Fitting an antibody to a SnoaL-like protein

The target, a SnoaL-like domain-containing protein from Pseudomonadota, poses a problem of mixed chemistry. Its site sets aromatic rings among lysines, arginines and acidic residues, so a binder has to cover greasy surface without leaving charges stranded. All structures and outcomes here are computed by a model, and none comes from an assay.

Target sequence: MGKLYDTYQNLRQASLDRDDEAFLGFLTEDIEYHYHVGTRPLIGKEWVQKFLNKYREVTANPVWRVDNYAEKDNLLFVEGYEEYLDTRTNETIAHPYMGILEFHDGKIAKWRDYFEWDSKKEA

Starting antibody Fv: VH: QVQLQESGPGLVKPSETLSLTCTVSGGSSGSRYWSWVRQPPGKGLEWIGYIDRSGSTDYNPSLKSRLTISVDMSKSQFSLTLSSATAADTAVYYCARMRESLFGIDFVYWGQGTLVTVSS VL: DIVMTQSPLSLPVTPGEPASISCRSSQSLIEDDPQDYLAWYLQKPGQSPQLLIYLGSIRYSGVPDRFSGSGSGTDFTLKISRVEAEDVGVYYCMQILEARLTFGQGTRLEIK

Computed backbone of the complex, before any changes:
């Protein structure tokens, strides 16, 4: 039913399991990943791996909740909530998000994340 | 929004210790680094050093032997002392808070600056 | 230390005309994120530096769209499409790839 959403859920679980190989396996070789729309995107799995390396290094206690989704053609739209502990500052980063994912041949080819920069959960 | 305010004596005698405090108000206290930067009259900006949340410091090598930066999180303050002051230490002193993102530091928030004159 | 070199150091401009300031770093300002960790500041007379552009090209909130940043790696440019009287001051590029901040020498923009 939600075939694109099922793939996204598996990708999300791979991230929560810190399984980078599984995570990258859901992406095309030429993935275009906007981890924050407005900045220059990560092009290709090599840059995505660097992103994952940094995330693993400096975060703990991830929450990646999905609240709603919709599929249209090869596009998946998601919205939800994300949080993690920044281990460098000992503060929790927390924000709602929206994402748009374009799929090619069952893999994510373009991914755009929209969220407010600098959102934090009050202690 | 974050506000930074430098305070301390505007006049310091040669050979004495220059001492400044930066008070942080408003906005998030989540910064990883707090920095001092100075600007001699009519000249460019010179980085002095920083302190992180753990109390670890890194100092400009040219000042390191005379420099101490410290932080008091309970007062939202961080401080600078520079011993054995000379006329070359006359400058506007800025405190600065680094804006952090997941990957790094994007830019610096600046205080208003305070002039310290080292003169007899 | 990462050395930042600005040119020109003095830039007289007629109001309404464009201006362009160059900044070069001694090493790439890209590392684990494909962003350039470079910021541009304007220091107006008697004031502290104010942020214009960060991550090489992102305009800070409230900064007029006549300011734009471009370039990548080691070569960067700040452009002002139409200089206004309020733009007078000293422009600095600053690298923040390393927390040991380093700055260009400054470019003094003046109305002629």
């Amino acid at each position: 039913m939600g075939k694109l959403y099922d793939t996204y859920q598996n990708l999300r679980q791979a991230s929560l399991d810190r399984d980078d190989e599984a995570f990258l396996g859901f992406l095309t070789e030429d993935i275009e990943y906007h981890y924050h729309v407005g900045t220059r995107p990560l092009i290709g799995k090599e840059w995505v791996q660097k992103f994952l390396n940094k995330y693993r290094e400096v975060t703990a206690n991830p929450v990646w909740r999905v609240d709603n989704y919709a599929e249209k053609d090869n596009l998946l739209f998601v919205e939800g909530y994300e949080e993690y502990l920044d281990t460098r500052t000992n503060e929790t980063i927390a924000h709602p998000y929206m994402g748009i994912l374009e799929f090619h041949d069952g893999k994510i080819a373009k991914w755009r994340d929209y969220f407010e920069w600098d959102s934090k959960k009050e202690a | 929004q974050v506000q930074l305010q430098e305070s301390g004596p505007g006049l310091v005698k040669p050979s004495e210790t220059l001492s400044l405090t930066c008070t942080v108000s408003g906005g998030s206290s989540g910064s990883r680094y707090w920095s001092w930067v100075r600007q001699p009259p009519g000249k460019g900006l010179e980085w002095i050093g920083y302190i992180d949340r753990s109390g670890s410091t890194d100092y400009n090598p040219s000042l390191k032997s005379r420099l101490t930066i410290s932080v008091d999180m309970s007062k939202s303050q961080f401080s600078l002392t520079l011993s054995s002051a000379t006329a070359a230490d006359t400058a506007v002193y800025y405190c600065a808070r680094m804006r952090e993102s997941l990957f790094g530091i994007d830019f610096v928030y600046w205080g208003q600056g305070t002039l310290v004159t080292v003169s007899s | 230390d990462i050395v930042m070199t600005q040119s020109p150091l003095s830039l007289p401009v007629t109001p309404g005309e464009p201006a362009s300031i160059s900044c070069r770093s001694s090493q790439s300002l890209i590392e684990d994120d494909p962003q350039d960790y470079l910021a541009w500041y304007l220091q107006k007379p008697g004031q502290s530096p104010q942020l214009l552009i960060y991550l090489g090209s992102i305009r800070y909130s409230g900064v007029p769209d006549r300011f734009s940043g471009s370039g990548s790696g080691t070569d960067f440019t700040l452009k002002i499409s139409r200089v206004e009287a309020e733009d007078v001051g000293v422009y600095y590029c600053m690298q923040i790839l390393e927390a040991r901040l380093t700055f260009g020498q400054g470019t003094r923009l003046e109305i002629k």

Antibody residues are marked HC (heavy chain) or LC (light chain) and numbered sequentially along each chain. Unmarked residues belong to the target. Each candidate is made from, and compared with, the best design so far, called the template.

What happens when HC Ser28→Gly, HC Leu102→Tyr and LC Asp33→Trp are combined? In CDR-H1, HC Ser28 hydrogen-bonds to Lys120. In CDR-H3, HC Leu102 lies against Phe51, Tyr55 and Tyr84, while LC Asp33 in CDR-L1 hydrogen-bonds to Tyr35. The calculation disfavors this candidate. The tyrosine keeps the leucine's partners and the tryptophan spreads over more hydrophobic surface, but the Lys120 bond is gone. Extra contact evidently guarantees nothing, though no single mutation can be blamed.

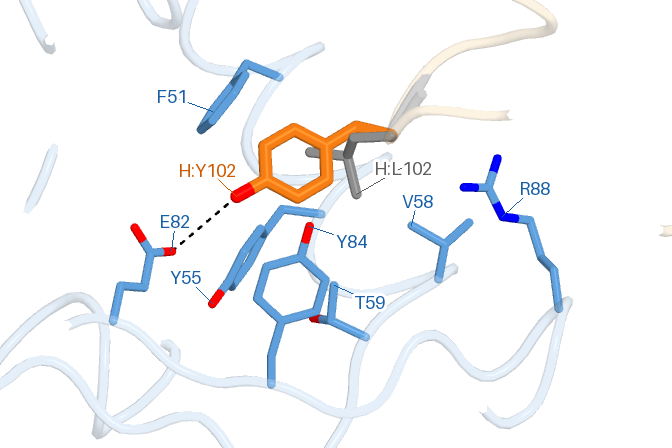
HC Leu102→Tyr near Phe51, Tyr55 and Tyr84, with the old side chain gray, the new one orange and target residues blue. These views use one predicted model apiece and draw its polar contacts as dashes; the discussion ignores those that don't recur across predictions.

How does LC Pro34→Gly fare? This CDR-L1 proline rests on Leu42 and Trp47 and makes a backbone hydrogen bond to Arg40. Computed binding goes up, and the candidate becomes the template. Glycine keeps the backbone bond but gives up the ring's contacts, while LC Ile30 reaches Trp47 and HC Phe103 trades Tyr35 for Tyr55. The freer backbone may let the loop settle more comfortably.

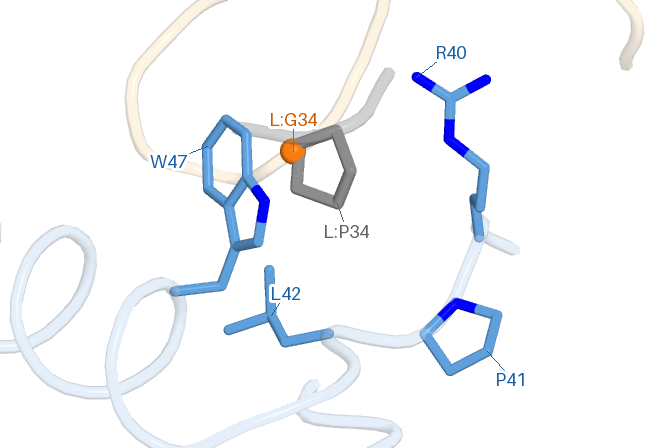
LC Pro34→Gly beside Arg40, Leu42 and Trp47.

What about HC Ser28→Asp, HC Leu102→Trp and LC Leu55→Gln? The serine bonds to Lys120, the HC leucine now meets Phe51, Tyr84 and Trp117, and the LC leucine in CDR-L2 only grazes Thr39. This is expected to be a weaker binder. The tryptophan lies among the aromatics and hydrogen-bonds to Tyr84, the glutamine stays peripheral, and the aspartate fails to hold Lys120. Both candidates that enlarge HC 102 also lose that bond, so the two effects cannot be separated.

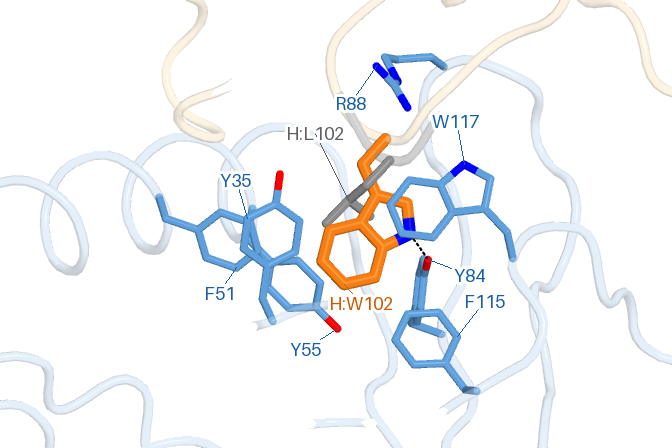
HC Leu102→Trp among Tyr35, Phe51, Tyr55 and Tyr84.

Does HC Arg99→Lys matter? The CDR-H3 arginine only brushes Trp117 in this template. The swap is predicted to be tolerated, with no gain, and the template stays. Lysine forms a salt bridge with Asp118, perhaps too exposed to water to add much.

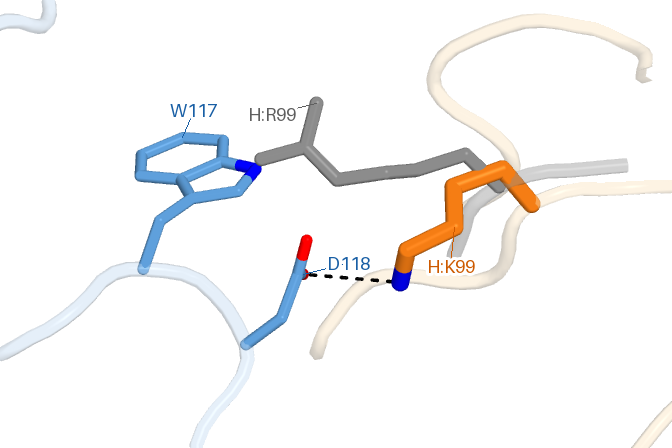
HC Arg99→Lys near Trp117 and Asp118.

And LC Gln35→Glu? This CDR-L1 glutamine lies along Thr39 and Arg40, hydrogen-bonding to Tyr35 and the Arg40 backbone. The mutation is predicted to be severely damaging. The model cannot place the antibody reliably, so there are no new contacts to read. Glutamate has nearly the same shape but cannot donate a side-chain hydrogen bond, and it adds charge to an already acidic loop. Either could explain the loss.

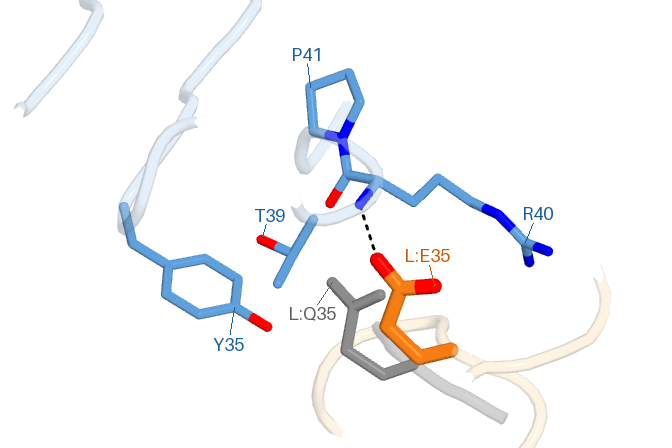
LC Gln35→Glu beside Tyr35, Thr39 and Arg40.

What comes of HC Gly30→Ile, LC Asp32→Thr and LC Gly34→Leu? The HC glycine hovers near Thr89, Glu91 and Lys120, the aspartate leans on Lys50, and the LC glycine holds Arg40 through its backbone. Computed binding drops sharply. Isoleucine meets Thr89, threonine makes only glancing contacts, and leucine covers Leu42 and Trp47 while LC Ile30 loses Trp47. That reverses part of the earlier rearrangement and fits a preference for glycine at LC 34, although the other mutations may contribute.

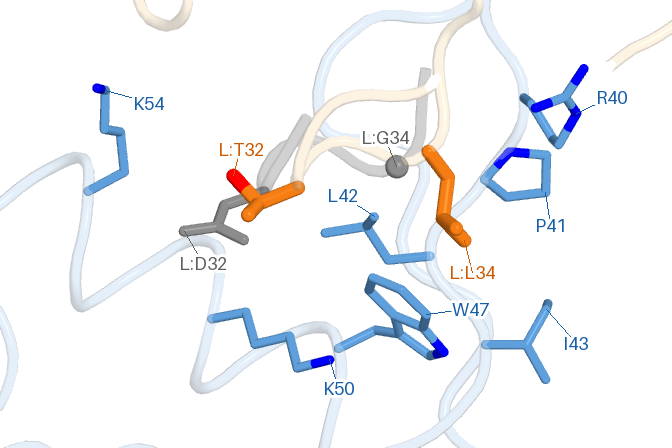
LC Gly34→Leu and LC Asp32→Thr near Arg40, Leu42, Trp47 and Lys50.

How do HC Glu100→Asp, HC Ser101→His and LC Glu31→Asp work together? In CDR-H3, the glutamate sits near the like charge of Asp86 and the serine touches Trp117. The LC glutamate scarcely reaches Trp47 or Lys54. The calculation favors this candidate, and all three mutations enter the template. HC Asp100 pairs with Arg88, histidine stays against Trp117, and both LC Asp31 and LC Asp33 form salt bridges with Lys54. The shorter acids probably place their charges better, but the credit belongs to the set.

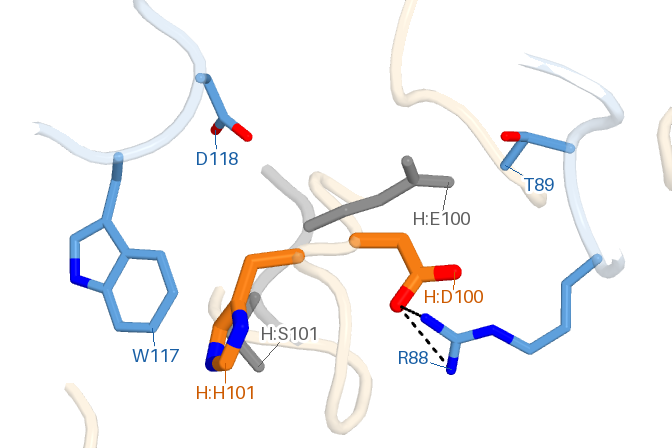
HC Ser101→His and HC Glu100→Asp near Arg88, Thr89 and Trp117.

What does HC His101→Glu do to the histidine's contact with Trp117, and to the design? Computed binding is about level, so histidine stays. Glutamate leaves the ring and hydrogen-bonds to the Asp118 backbone, close to that residue's negative charge. Attraction and repulsion may cancel.

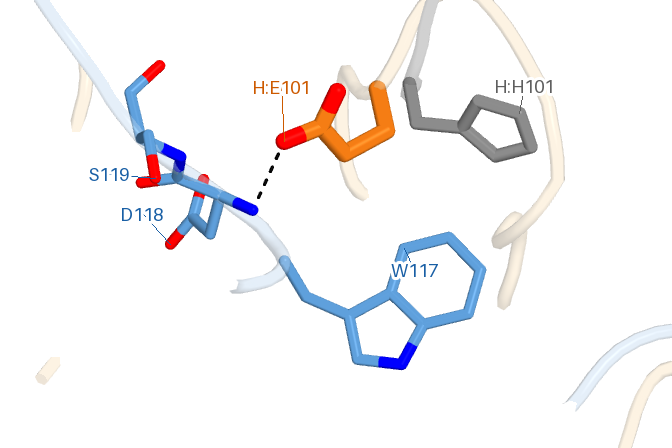
HC His101→Glu near Trp117 and Asp118.

Where do HC Ser29→His, HC Gly30→Gln and LC Asp33→Val lead? The serine hydrogen-bonds to Glu122, the glycine's backbone to Glu91, and the aspartate links Tyr35 with Lys54. The result is expected to be a much weaker binder. None of the replacements keeps those bonds, and LC Asp31 also loses Lys54. Stripping polar contacts from both chains at once is a plausible cause.

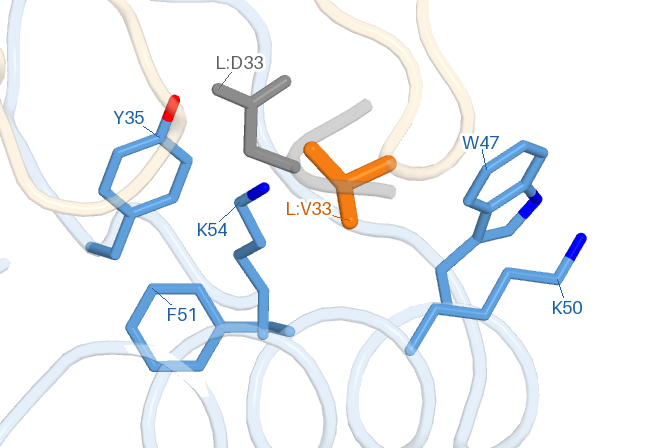
LC Asp33→Val near Tyr35, Trp47, Phe51 and Lys54.

What of HC Ser29→Lys alone, at the serine that bonds to Glu122? The calculation rates it about equal, and the template is unchanged. Lysine lies against Glu91 instead, which suggests that the Glu122 bond is replaceable.

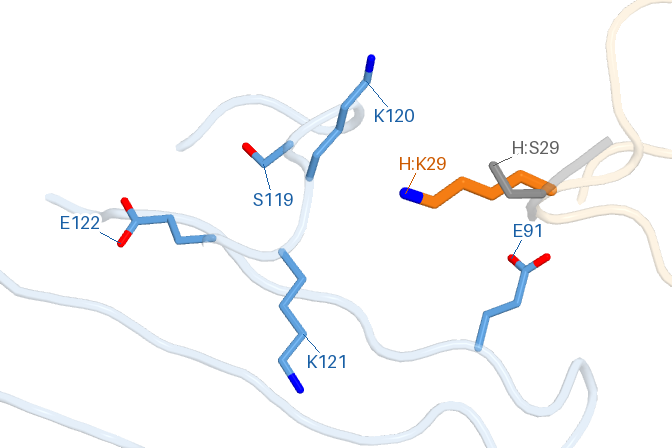
HC Ser29→Lys near Glu91 and Glu122.

How does HC Leu102→Met compare? The leucine currently nestles against Tyr55, Val58 and Tyr84. Methionine is predicted to be tolerated but brings no advantage, and is not kept. It turns toward Trp117 and makes a backbone hydrogen bond to Arg88, apparently exchanging one hydrophobic patch for another.

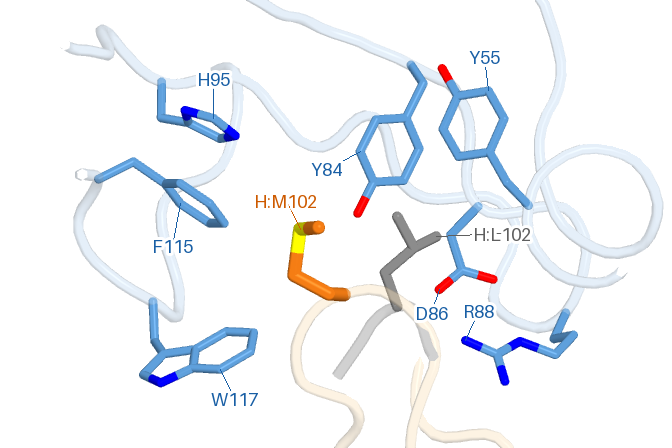
HC Leu102→Met near Tyr55, Tyr84, Arg88 and Trp117.

What if CDR-H3 takes HC Asp100→His, HC His101→Phe and HC Gly104→Ser? The aspartate pairs with Arg88, the histidine touches Trp117, and the glycine has no lasting partner. Computed binding hardly moves, and the template stands. Phenylalanine covers Trp117 and Asp118, serine remains unengaged, and the Arg88 salt bridge disappears. Either that bridge is dispensable or the new packing makes up for it.

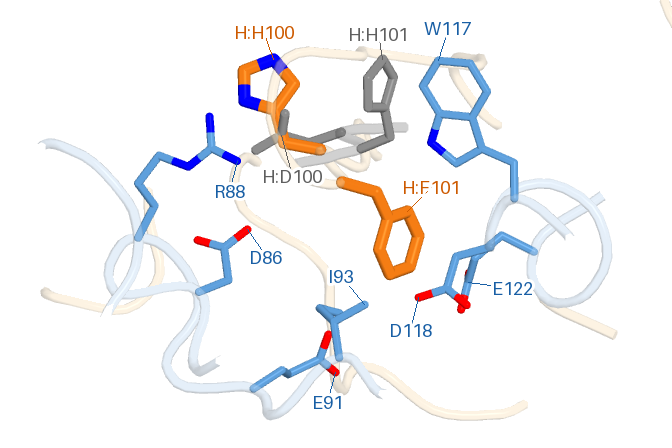
HC His101→Phe and HC Asp100→His near Asp86, Arg88, Trp117 and Asp118.

What is the effect of HC Leu102→Ser, a small polar residue where leucine meets Tyr55, Val58 and Tyr84? The calculation is indifferent, so leucine remains. Serine hydrogen-bonds to Tyr84 and, through its backbone, to Arg88. Hydrophobic bulk seems optional here when polar bonds can stand in.

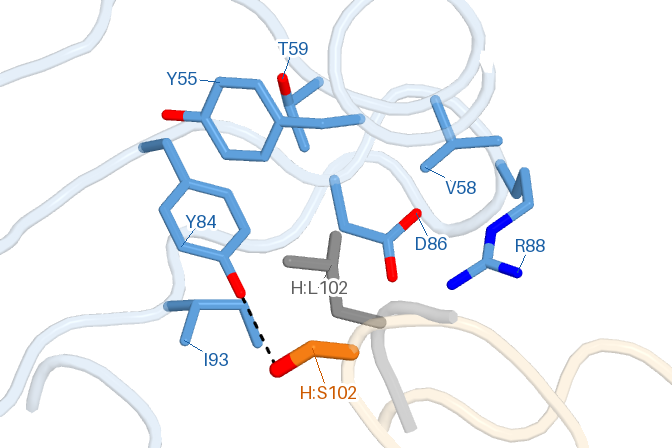
HC Leu102→Ser near Tyr55, Val58, Tyr84 and Arg88.

And HC Phe103→Tyr, at the CDR-H3 ring that sits against Tyr35, Phe51, Lys54 and Tyr55? It is predicted to be neutral and is not carried forward. Tyrosine keeps Tyr35 and Phe51 while shifting toward Tyr84 and Phe115. This aromatic cluster appears to accept either ring.

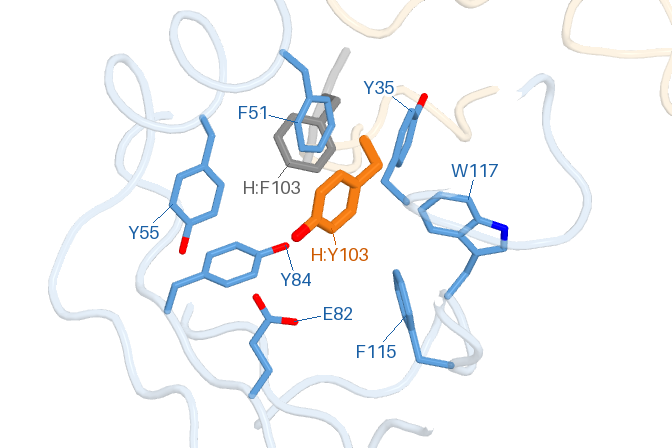
HC Phe103→Tyr among Tyr35, Phe51, Tyr84 and Phe115.

What follows from HC Gly30→Arg, HC Leu102→Ile and LC Asp31→Asn? The glycine's backbone bonds to Glu91, the leucine touches Tyr55, Val58 and Tyr84, and the aspartate pairs with Lys54. The calculation strongly disfavors the combination. Arginine lies on Ile93 without the Glu91 bond, isoleucine still finds Val58 and Tyr84, and neutral asparagine loses Lys54. Since HC 102 accepts both methionine and serine, suspicion falls more on the other two mutations.

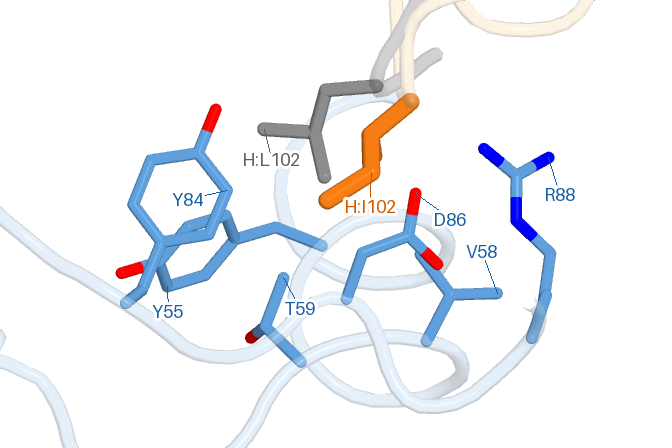
HC Leu102→Ile near Val58, Thr59, Tyr84 and Asp86.

What can HC Met98→Ser do, at a CDR-H3 position with no persistent target contact? It is predicted to be advantageous and joins the template. Serine does not touch the target either, but HC His101 gains hydrogen bonds to Trp117 and Asp118 and HC Asp100 meets Thr89, while HC Arg99 loses a salt bridge to Asp118. The smaller residue probably acts indirectly, by letting the loop reposition.

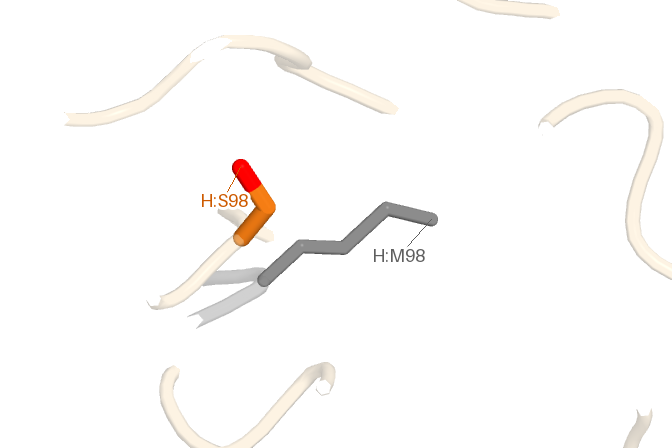
HC Met98→Ser, with no target residue close enough to show.

This candidate is the best overall, carrying HC Met98→Ser, HC Glu100→Asp, HC Ser101→His, LC Glu31→Asp and LC Pro34→Gly. It is expected to be a far stronger binder than the starting antibody, and its interface is modelled with confidence.

Final sequence: VH: QVQLQESGPGLVKPSETLSLTCTVSGGSSGSRYWSWVRQPPGKGLEWIGYIDRSGSTDYNPSLKSRLTISVDMSKSQFSLTLSSATAADTAVYYCARSRDHLFGIDFVYWGQGTLVTVSS VL: DIVMTQSPLSLPVTPGEPASISCRSSQSLIDDDGQDYLAWYLQKPGQSPQLLIYLGSIRYSGVPDRFSGSGSGTDFTLKISRVEAEDVGVYYCMQILEARLTFGQGTRLEIK

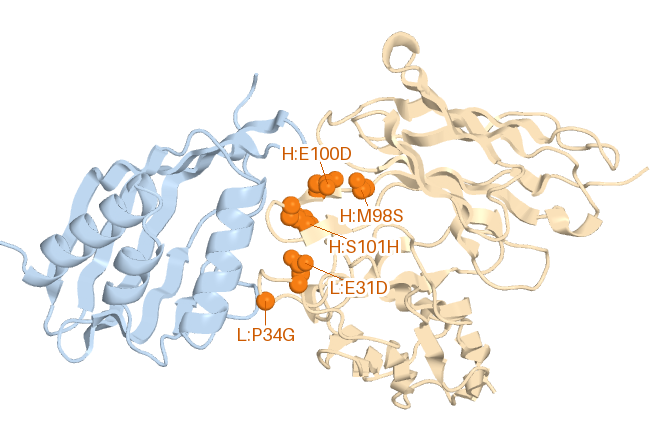
The final complex, with the target pale blue, the antibody pale orange and side chains that differ from the start as orange spheres.

The predictions favor an interface carried by CDR-L1 and CDR-H3. In CDR-L1, they favor short acids at LC 31 and LC 33 facing Lys54, glycine at LC 34, and a neutral glutamine at LC 35 bonding to Tyr35 and the Arg40 backbone, with LC Asp36 pairing with Arg40. In CDR-H3, they favor a small serine at HC 98 and keep an aromatic ring at HC 103 against Tyr35 and Phe51. Aspartate at HC 100, histidine at HC 101 and leucine at HC 102 suit the surface around Thr89, Trp117 and Tyr84, though all tolerate alternatives.

The clearest thing to avoid is glutamate at LC 35. Replacing HC Gly30, removing the CDR-L1 acids or putting a large aromatic at HC 102 also accompanies weaker predicted binding, but only ever alongside other mutations. Overall, the calculation prefers well-placed polar groups and loops with room to settle over added bulk.